The target is bacterial methylated-DNA--protein-cysteine methyltransferase.

Target sequence: MACARQLKEYFDGTRRHFDLPLGPRGTEFQLRVWEALTQIPYGQTRSYRDIALAIGKPTAVRAVGAANGRNPLPIVVPCHRVIGSDGSLTGFAGGLEAKTRLLQLEGSLI

Starting antibody Fv, numbered sequentially along each chain: VH: QVQLQESGPGLVKPSETLSLTCTVSGGSSSSSVYYYGWIRQPPGKGLEWIGSIFNKEIPNYNPSLKSRVTISVDTSKNQFSLKMNSMTAADTAVYYCARLNLNSDVSSLPSPPNDGLYWGQGTLVTVSS VL: QSALTQPPSVSGAPGQRVAISCTGSSAINVNGPNVHWYQQLPRTAPKLLIYGNDIRPSGVPDRFSGSQSGTSASLVITGLQPEDEADYFCQSLDLSSFSRVFGTGTKVTVL

Modelled complex:
Amino acid sequence: MACARQLKEYFDGTRRHFDLPLGPRGTEFQLRVWEALTQIPYGQTRSYRDIALAIGKPTAVRAVGAANGRNPLPIVVPCHRVIGSDGSLTGFAGGLEAKTRLLQLEGSLI
Amino acid sequence: QVQLQESGPGLVKPSETLSLTCTVSGGSSSSSVYYYGWIRQPPGKGLEWIGSIFNKEIPNYNPSLKSRVTISVDTSKNQFSLKMNSMTAADTAVYYCARLNLNSDVSSLPSPPNDGLYWGQGTLVTVSS
Amino acid sequence: QSALTQPPSVSGAPGQRVAISCTGSSAINVNGPNVHWYQQLPRTAPKLLIYGNDIRPSGVPDRFSGSQSGTSASLVITGLQPEDEADYFCQSLDLSSFSRVFGTGTKVTVL
């Protein structure tokens, strides 16, 4: 109920933050990456390098990308907000069109 | 500071194609992700969103204009453009370009998307025979 | 294209409070998408004044505030000043097409 309601509010454009108990399972490294993803504000993006720096592993950029791609809770854990340093979208569990739509929704100013 | 400037013809004949360019200047990082957009305003009237393009690849256009509009980006020149086919007198307006930065340097503290939104000064395009 | 409806004009004396409404059609649900507000001074480009219904960007005076309730959004200017005389536009997202829609515009006159 709460997850379905909050996702509906997100797609309606009225929710910017999720208030849900999250318990994804993964390696310690994956969990650190996914936690860092939750800190990316709505309407902003970060590079994979930014996430590597945030978790204290600046040389692990490729591993961050792999962990981002294995995110079990897309949207709620905002892996769609992570992109390449050159602006490339790279990957997303729902495909690149879906990633683009999520970013368009979040950048509603223009 | 970032500045946007529209350039192109001020006069277009009916049925011809409008081509406008927006040039971005000021020390922006080339590693950021942007929406590039065009908005117009007929004289004495309100604002109409024409469309935008995300990350130079994925356009989104006003449904009423979609068949006539193309927006493109040339990052090597720090430019983006608008082409609008089949111009009529109803298309006479001031045309604005705008750019929204979705990313900020984490070490410099992120800005909300509103701090990364810049508009050009606008250019009047008149459609007349 | 769907429109957001605003009153054509409002007026007030210096120091007074004015309010501008923004009402969407069935295709644009003001209760759903965030509403943004722009100020346009004469012969200038629009300037973002309020985003996300009620958030003021840096540099916007606190006499400007936004809210959203039920079927409409509202921009309020308290302590009206001569420099507030401008056109004001709301903006929201049309969820059916993901297009950005501006309101019809409101001219604020300071008496």

All structures and binding outcomes here are predicted by computer, not measured at the bench.

## Variant 1

The starting design, our first baseline, has no reliably modelled contacts. What happens when VL G32R puts a long, positive side chain in CDR-L1?

Computed binding stays about level, and the baseline is kept. The antibody still has no clear placement on the target.

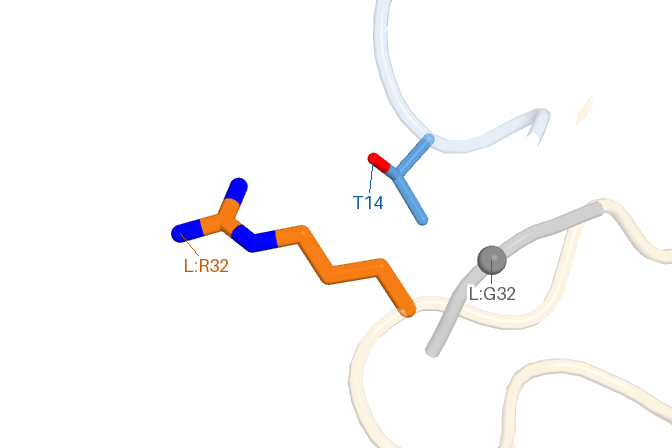
VL G32R near target T14, with the old binder overlaid on the new pose (old side chain gray, new orange, target blue). Throughout, dashed lines are the polar contacts of just the one model drawn; some don't hold up in repeat predictions, and the text doesn't count them.

## Variant 2

VH S104 in CDR-H3 has no established partner either. How does the larger, aromatic VH S104Y fare?

The calculation shows no real change, so serine stays. The binding geometry remains too uncertain to interpret.

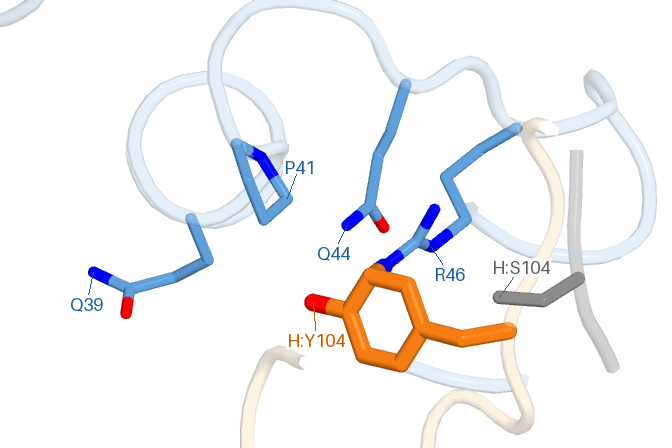
VH S104Y with target Q39, P41, Q44 and R46.

## Variant 3

VH V106A trims CDR-H3 while VL G32Y enlarges CDR-L1, both at positions without defined contacts. What does the pair do?

It is computed to be roughly neutral and is not kept. No dependable binding arrangement emerges.

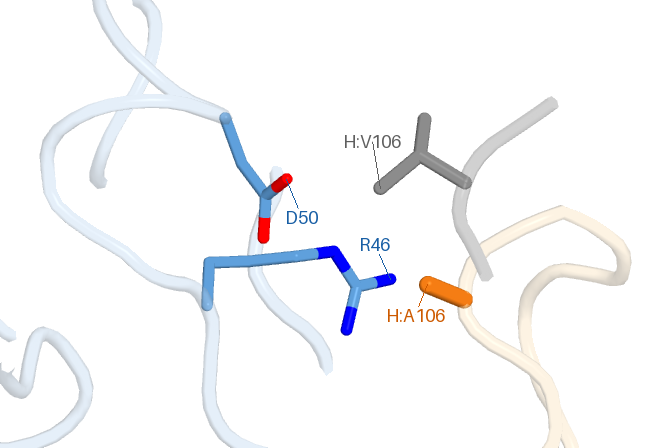
VH V106A near target R46 and D50.

## Variant 4

VH Y35 in CDR-H1 also lacks assignable contacts. What follows from swapping one aromatic residue for another with VH Y35W?

This variant is expected to be a stronger binder and becomes the baseline. The antibody now takes a defined position, with VH W35 against target T100, L103 and Q104 on a helix and S108 and I110 in the following loop. The broader indole ring probably covers this partly nonpolar patch better than tyrosine.

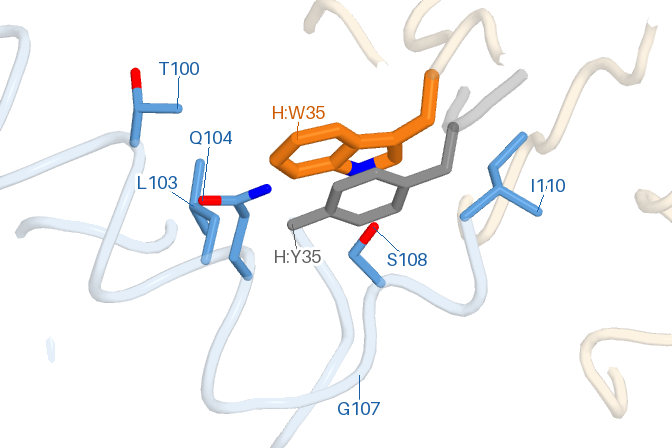
VH Y35W among target T100, L103, Q104, S108 and I110.

## Variant 5

VH N55 in CDR-H2 hydrogen-bonds to the backbone of target D86 and G87 and rests against G87. What does shortening it with VH N55S do?

Predicted binding hardly moves, and asparagine is retained. Serine keeps only the bond to target G87, and a backbone bond from VL G52 to target R16 disappears. The lost contacts seem dispensable.

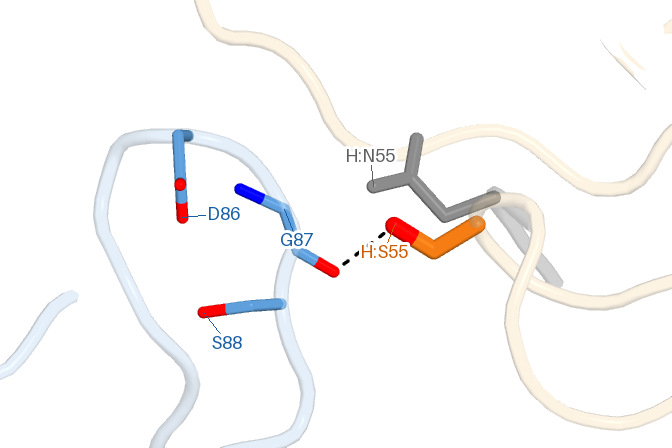
VH N55S beside target D86, G87 and S88.

## Variant 6

VH L117 in CDR-H3 lies against target I110. In CDR-L3, VL Q91 bonds to the target L109 backbone, VL L93 meets target L105, and VL S97 grazes target R101. How do VH L117I and VL Q91N, L93V and S97Y perform together?

Computed binding goes down, and the set is dropped. The complex is no longer well defined. Shorter side chains at VL 91 and 93 may miss their partners, but no mutation is isolated here.

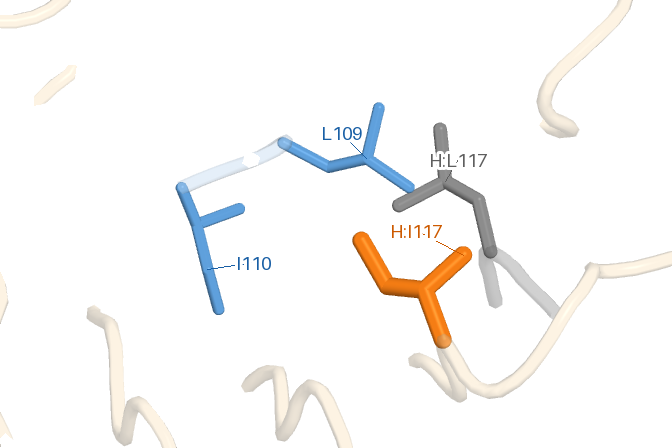
VH L117I with target L109 and I110.

## Variant 7

VH N55 bonds to target D86 and G87, while VL R100 in CDR-L3 bonds to the backbone of target Q104 and S108 and contacts I110. What comes of VH N55Y with VL R100K?

The prediction is about even, leaving the baseline in place. Tyrosine lies over target D86 and G87, still bonding to D86, and lysine retains target S108 and I110. VL F98 picks up a bond to target Q104, so gains and losses may cancel.

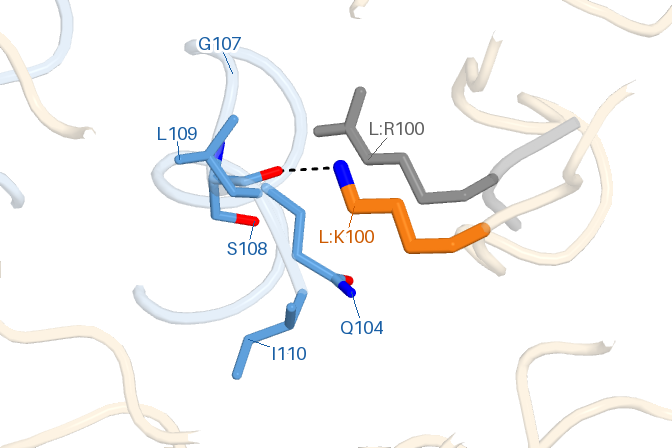
VL R100K near target Q104, S108 and I110.

## Variant 8

What does VH L117I do alone, changing the branching of the side chain that meets target I110?

Computed binding is essentially unchanged, and leucine stays. Isoleucine contacts target L109 instead, apparently an equivalent hydrophobic partner. This suggests that the loss in variant 6 involves its VL mutations.

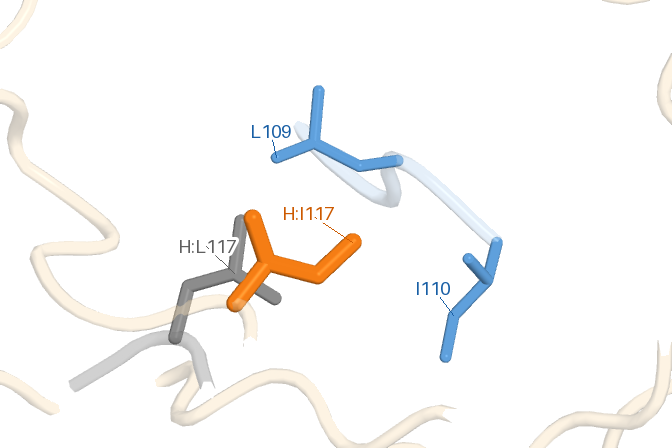
VH L117I beside target L109 and I110.

## Variant 9

VH I58 in CDR-H2 only brushes target T100. What is the effect of making it small and polar with VH I58S?

The mutation is computed to be unfavorable and is discarded. The antibody's placement becomes uncertain. So light a contact does not explain this, though isoleucine's nonpolar bulk may support the loop.

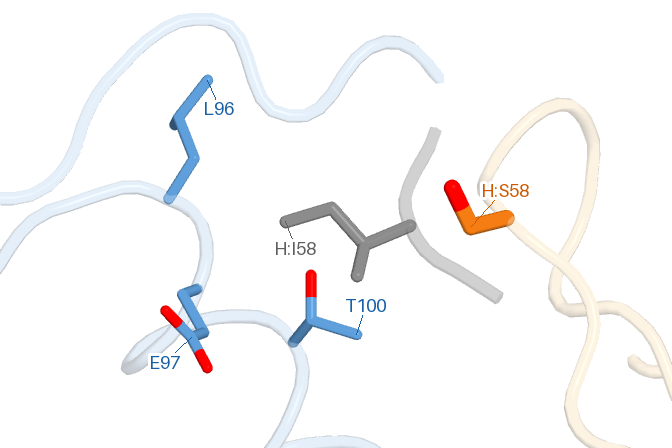
VH I58S facing target L96, E97 and T100.

## Variant 10

VH S32 in CDR-H1 skims target S85 through G87. In CDR-L1, VL N29 and N34 bond to the backbone of target D12 and L105, respectively, while VL F98 in CDR-L3 leans on target R101. What happens with VH S32Q plus VL N29Y, N34W and F98D?

The result is a predicted loss, so none is kept. No reliable complex remains. Replacing hydrogen-bonding asparagines with bulky rings is one possible cause, and losing the phenylalanine's packing is another.

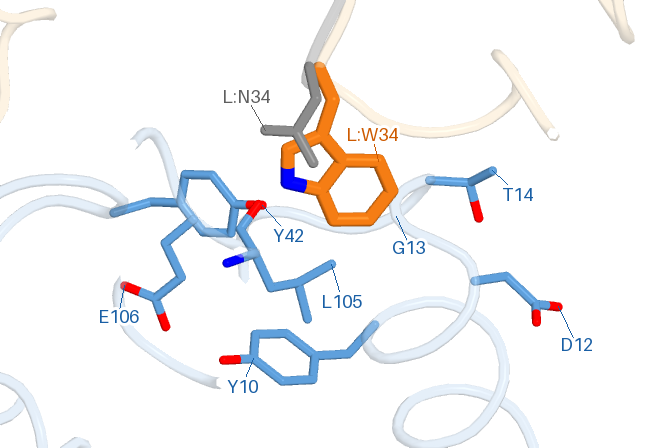
VL N34W, overlaid on the earlier design's pose, near target D12, Y42 and L105.

## Variant 11

In CDR-H3, VH L100 contacts target S108 through I110, and VH S104 has no steady partner. VL P33 in CDR-L1 sits against target G13, while VL R100 bonds to target Q104 and S108 and touches I110. How do VH L100E and S104T fare with VL P33N and R100P?

They bring a large predicted gain, and all four enter the baseline. VH E100 preserves the packing and adds hydrogen bonds to the backbone of target L109 and I110. VL P100 keeps the contact with target I110, whose backbone also gains a bond from framework VH W49. VH T104 and VL N33 make only glancing contacts. Better polar pairing with the target's terminal loop plausibly helps, although credit belongs to the set.

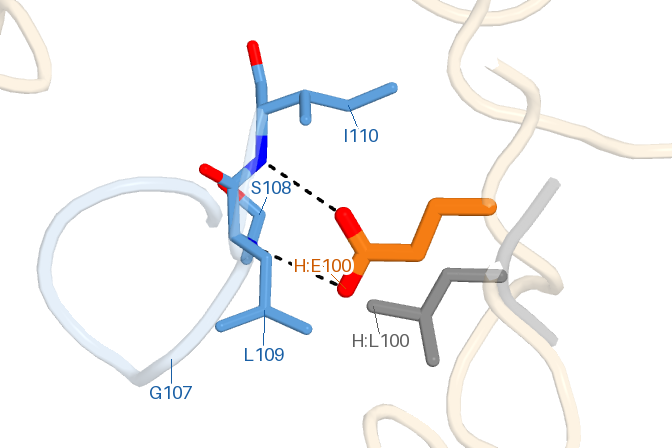
VH L100E alongside target S108, L109 and I110.

## Variant 12

In CDR-H2, VH F54 contacts target L89, and VH I58 contacts target L89, E97 and T100. VL H36 in CDR-L1 meets target L109, and VL F98 covers target R101 and L105. What do VH F54V and I58M do with VL H36L and F98H?

The combination is strongly disfavored by the calculation and is set aside. The antibody loses its defined position, perhaps because several packing surfaces are reshaped at once, including both phenyl rings.

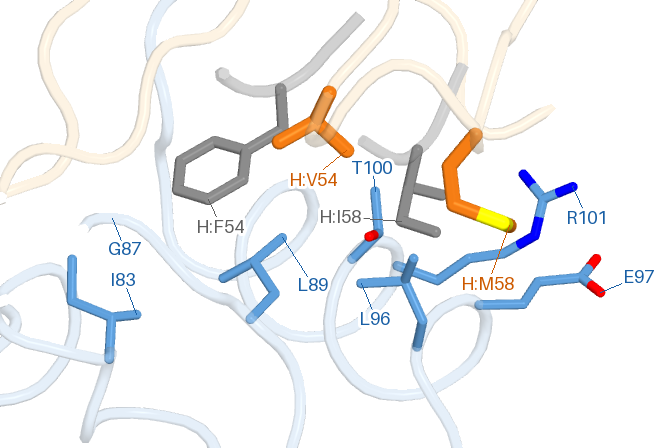
VH I58M and F54V near target L89, E97 and T100.

## Variant 13

VH W35 spans the target's T100 to I110 region, VH E100 bonds to target L109 and I110, and VH T104 grazes target T45 and R46. VH P113 in CDR-H3 touches target L109. What if the reversions VH W35Y, E100L and T104S accompany VH P113G?

This variant is expected to be a much weaker binder, so the baseline stands. Its contacts cannot be placed reliably. Losing the indole and glutamate fits the earlier results, but glycine could also loosen CDR-H3.

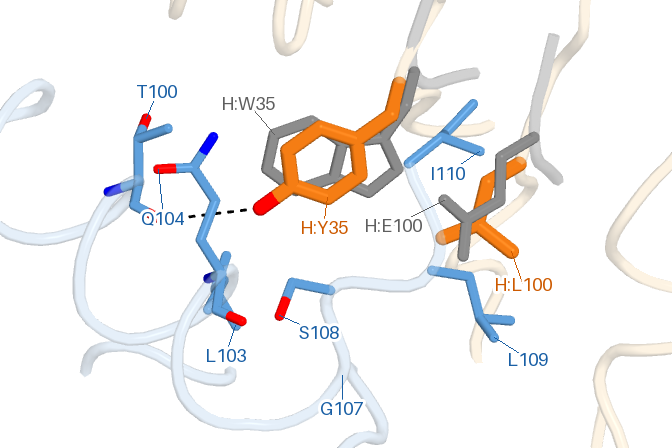
VH W35Y and E100L with target T100, L103, Q104, L109 and I110.

## Variant 14

VH V33 in CDR-H1 rests on target D86 and G87, and VH E57 in CDR-H2 skims target G87 through L89. In CDR-H3, VH L102 contacts target I83, and VH N103 pairs backbones with target T45. What results from VH V33T, E57I, L102I and N103D?

Computed binding falls, and these mutations are left behind. VH T33, I57 and I102 settle against target I83, S88 and T45, respectively. VH D103 loses the bonds to target T45, and VH W35 slips off target L103. The new packing probably fails to repay these losses.

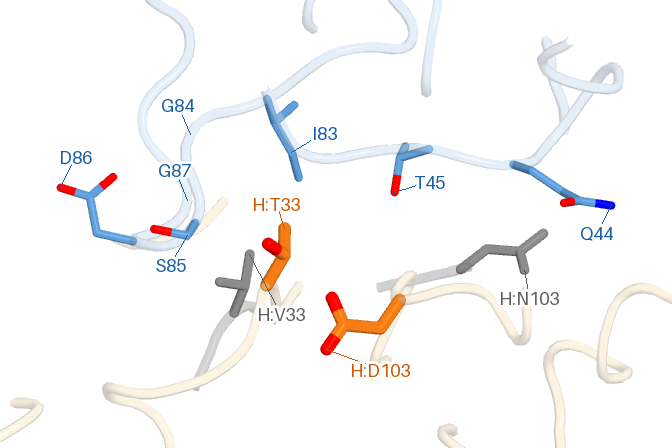
VH V33T and N103D near target T45, I83, D86 and G87.

## Variant 15

VH P59 in CDR-H2 brushes target R101. In CDR-L3, VL L93 contacts target L105, VL F98 contacts target R101 and L105, and VL P100 contacts target I110. How does VH P59D fare with VL L93P, F98I and P100L?

A large predicted loss keeps the baseline as it is. No trustworthy arrangement remains to inspect, but moving a proline and removing an aromatic ring may distort CDR-L3.

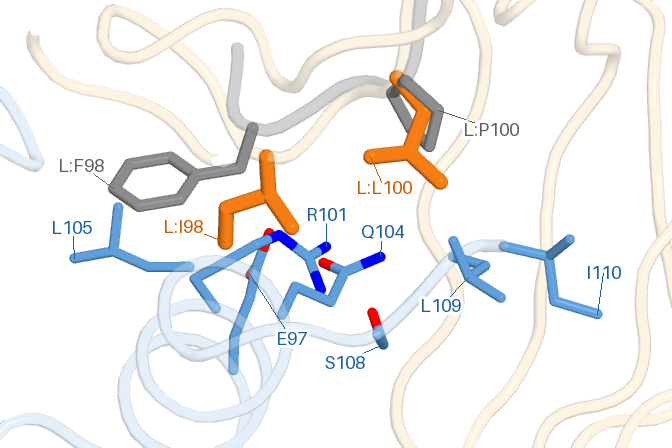
VL F98I and P100L, overlaid on the earlier design's pose, near target R101, L105 and I110.

## Variant 16

VH N103 bonds through its backbone to target T45, while VL G32 lightly touches target D12 through T14. What happens with VH N103R and VL G32R together?

Computed binding goes up, and both join the baseline. VH R103 keeps the bonds to target T45 and reaches the target G107 backbone. VL R32 and N33 form backbone bonds with target G13, and VH D105 gains a salt bridge to target R46. These additions may outweigh contacts lost by VH I58 and N60. VL G32R alone is neutral in the starting design, but that different background leaves each arginine's contribution here unresolved.

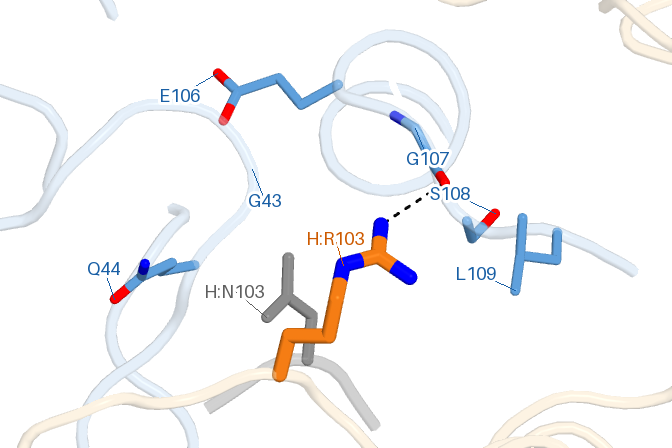
VH N103R near target Q44, E106 and G107.

## What the predictions favor

The best design carries VH Y35W, L100E, N103R and S104T with VL G32R, P33N and R100P. It is expected to be a much stronger binder than the start, though its modelled interface is only moderately certain.

Final sequence: VH: QVQLQESGPGLVKPSETLSLTCTVSGGSSSSSVYWYGWIRQPPGKGLEWIGSIFNKEIPNYNPSLKSRVTISVDTSKNQFSLKMNSMTAADTAVYYCARENLRTDVSSLPSPPNDGLYWGQGTLVTVSS VL: QSALTQPPSVSGAPGQRVAISCTGSSAINVNRNNVHWYQQLPRTAPKLLIYGNDIRPSGVPDRFSGSQSGTSASLVITGLQPEDEADYFCQSLDLSSFSPVFGTGTKVTVL

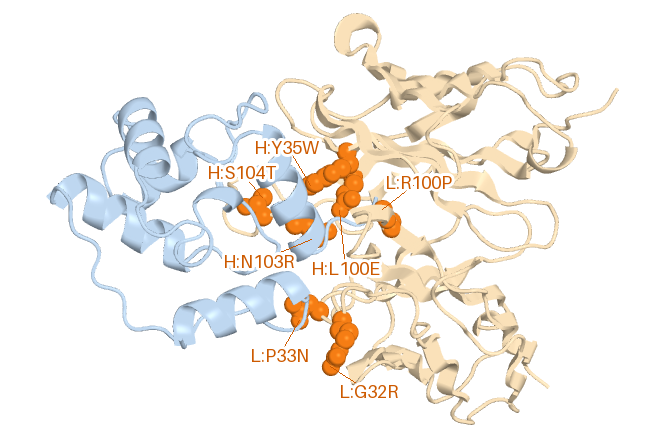
The whole final complex, with the target pale blue, the binder pale orange and mutated side chains as orange spheres.

The predictions favor a binder that surrounds target S108 through I110 with packing surfaces while hydrogen-bonding to that loop's backbone. Tryptophan at VH 35 has the clearest individual support. Glutamate at VH 100 and proline at VL 100 are favored as part of a set, with VH W49, VH S52 and VL Q91 supplying further bonds.

Around this core, the calculations favor nonpolar bulk at VH 54 and 58 against target L89, L96 and T100, and phenylalanine at VL 98 against target R101. They also favor backbone pairing from VH 103 to target T45 and from VL 32 and 33 to target G13, with arginines at VH 103 and VL 32. Of these positions, only VH 58 is tested alone in a defined complex.

VH 55 tolerates serine or tyrosine, and VH 117 tolerates isoleucine. The predictions argue against serine at VH 58 and against combinations that strip interface aromatics, break bonds to the target backbone or relocate the CDR-L3 proline.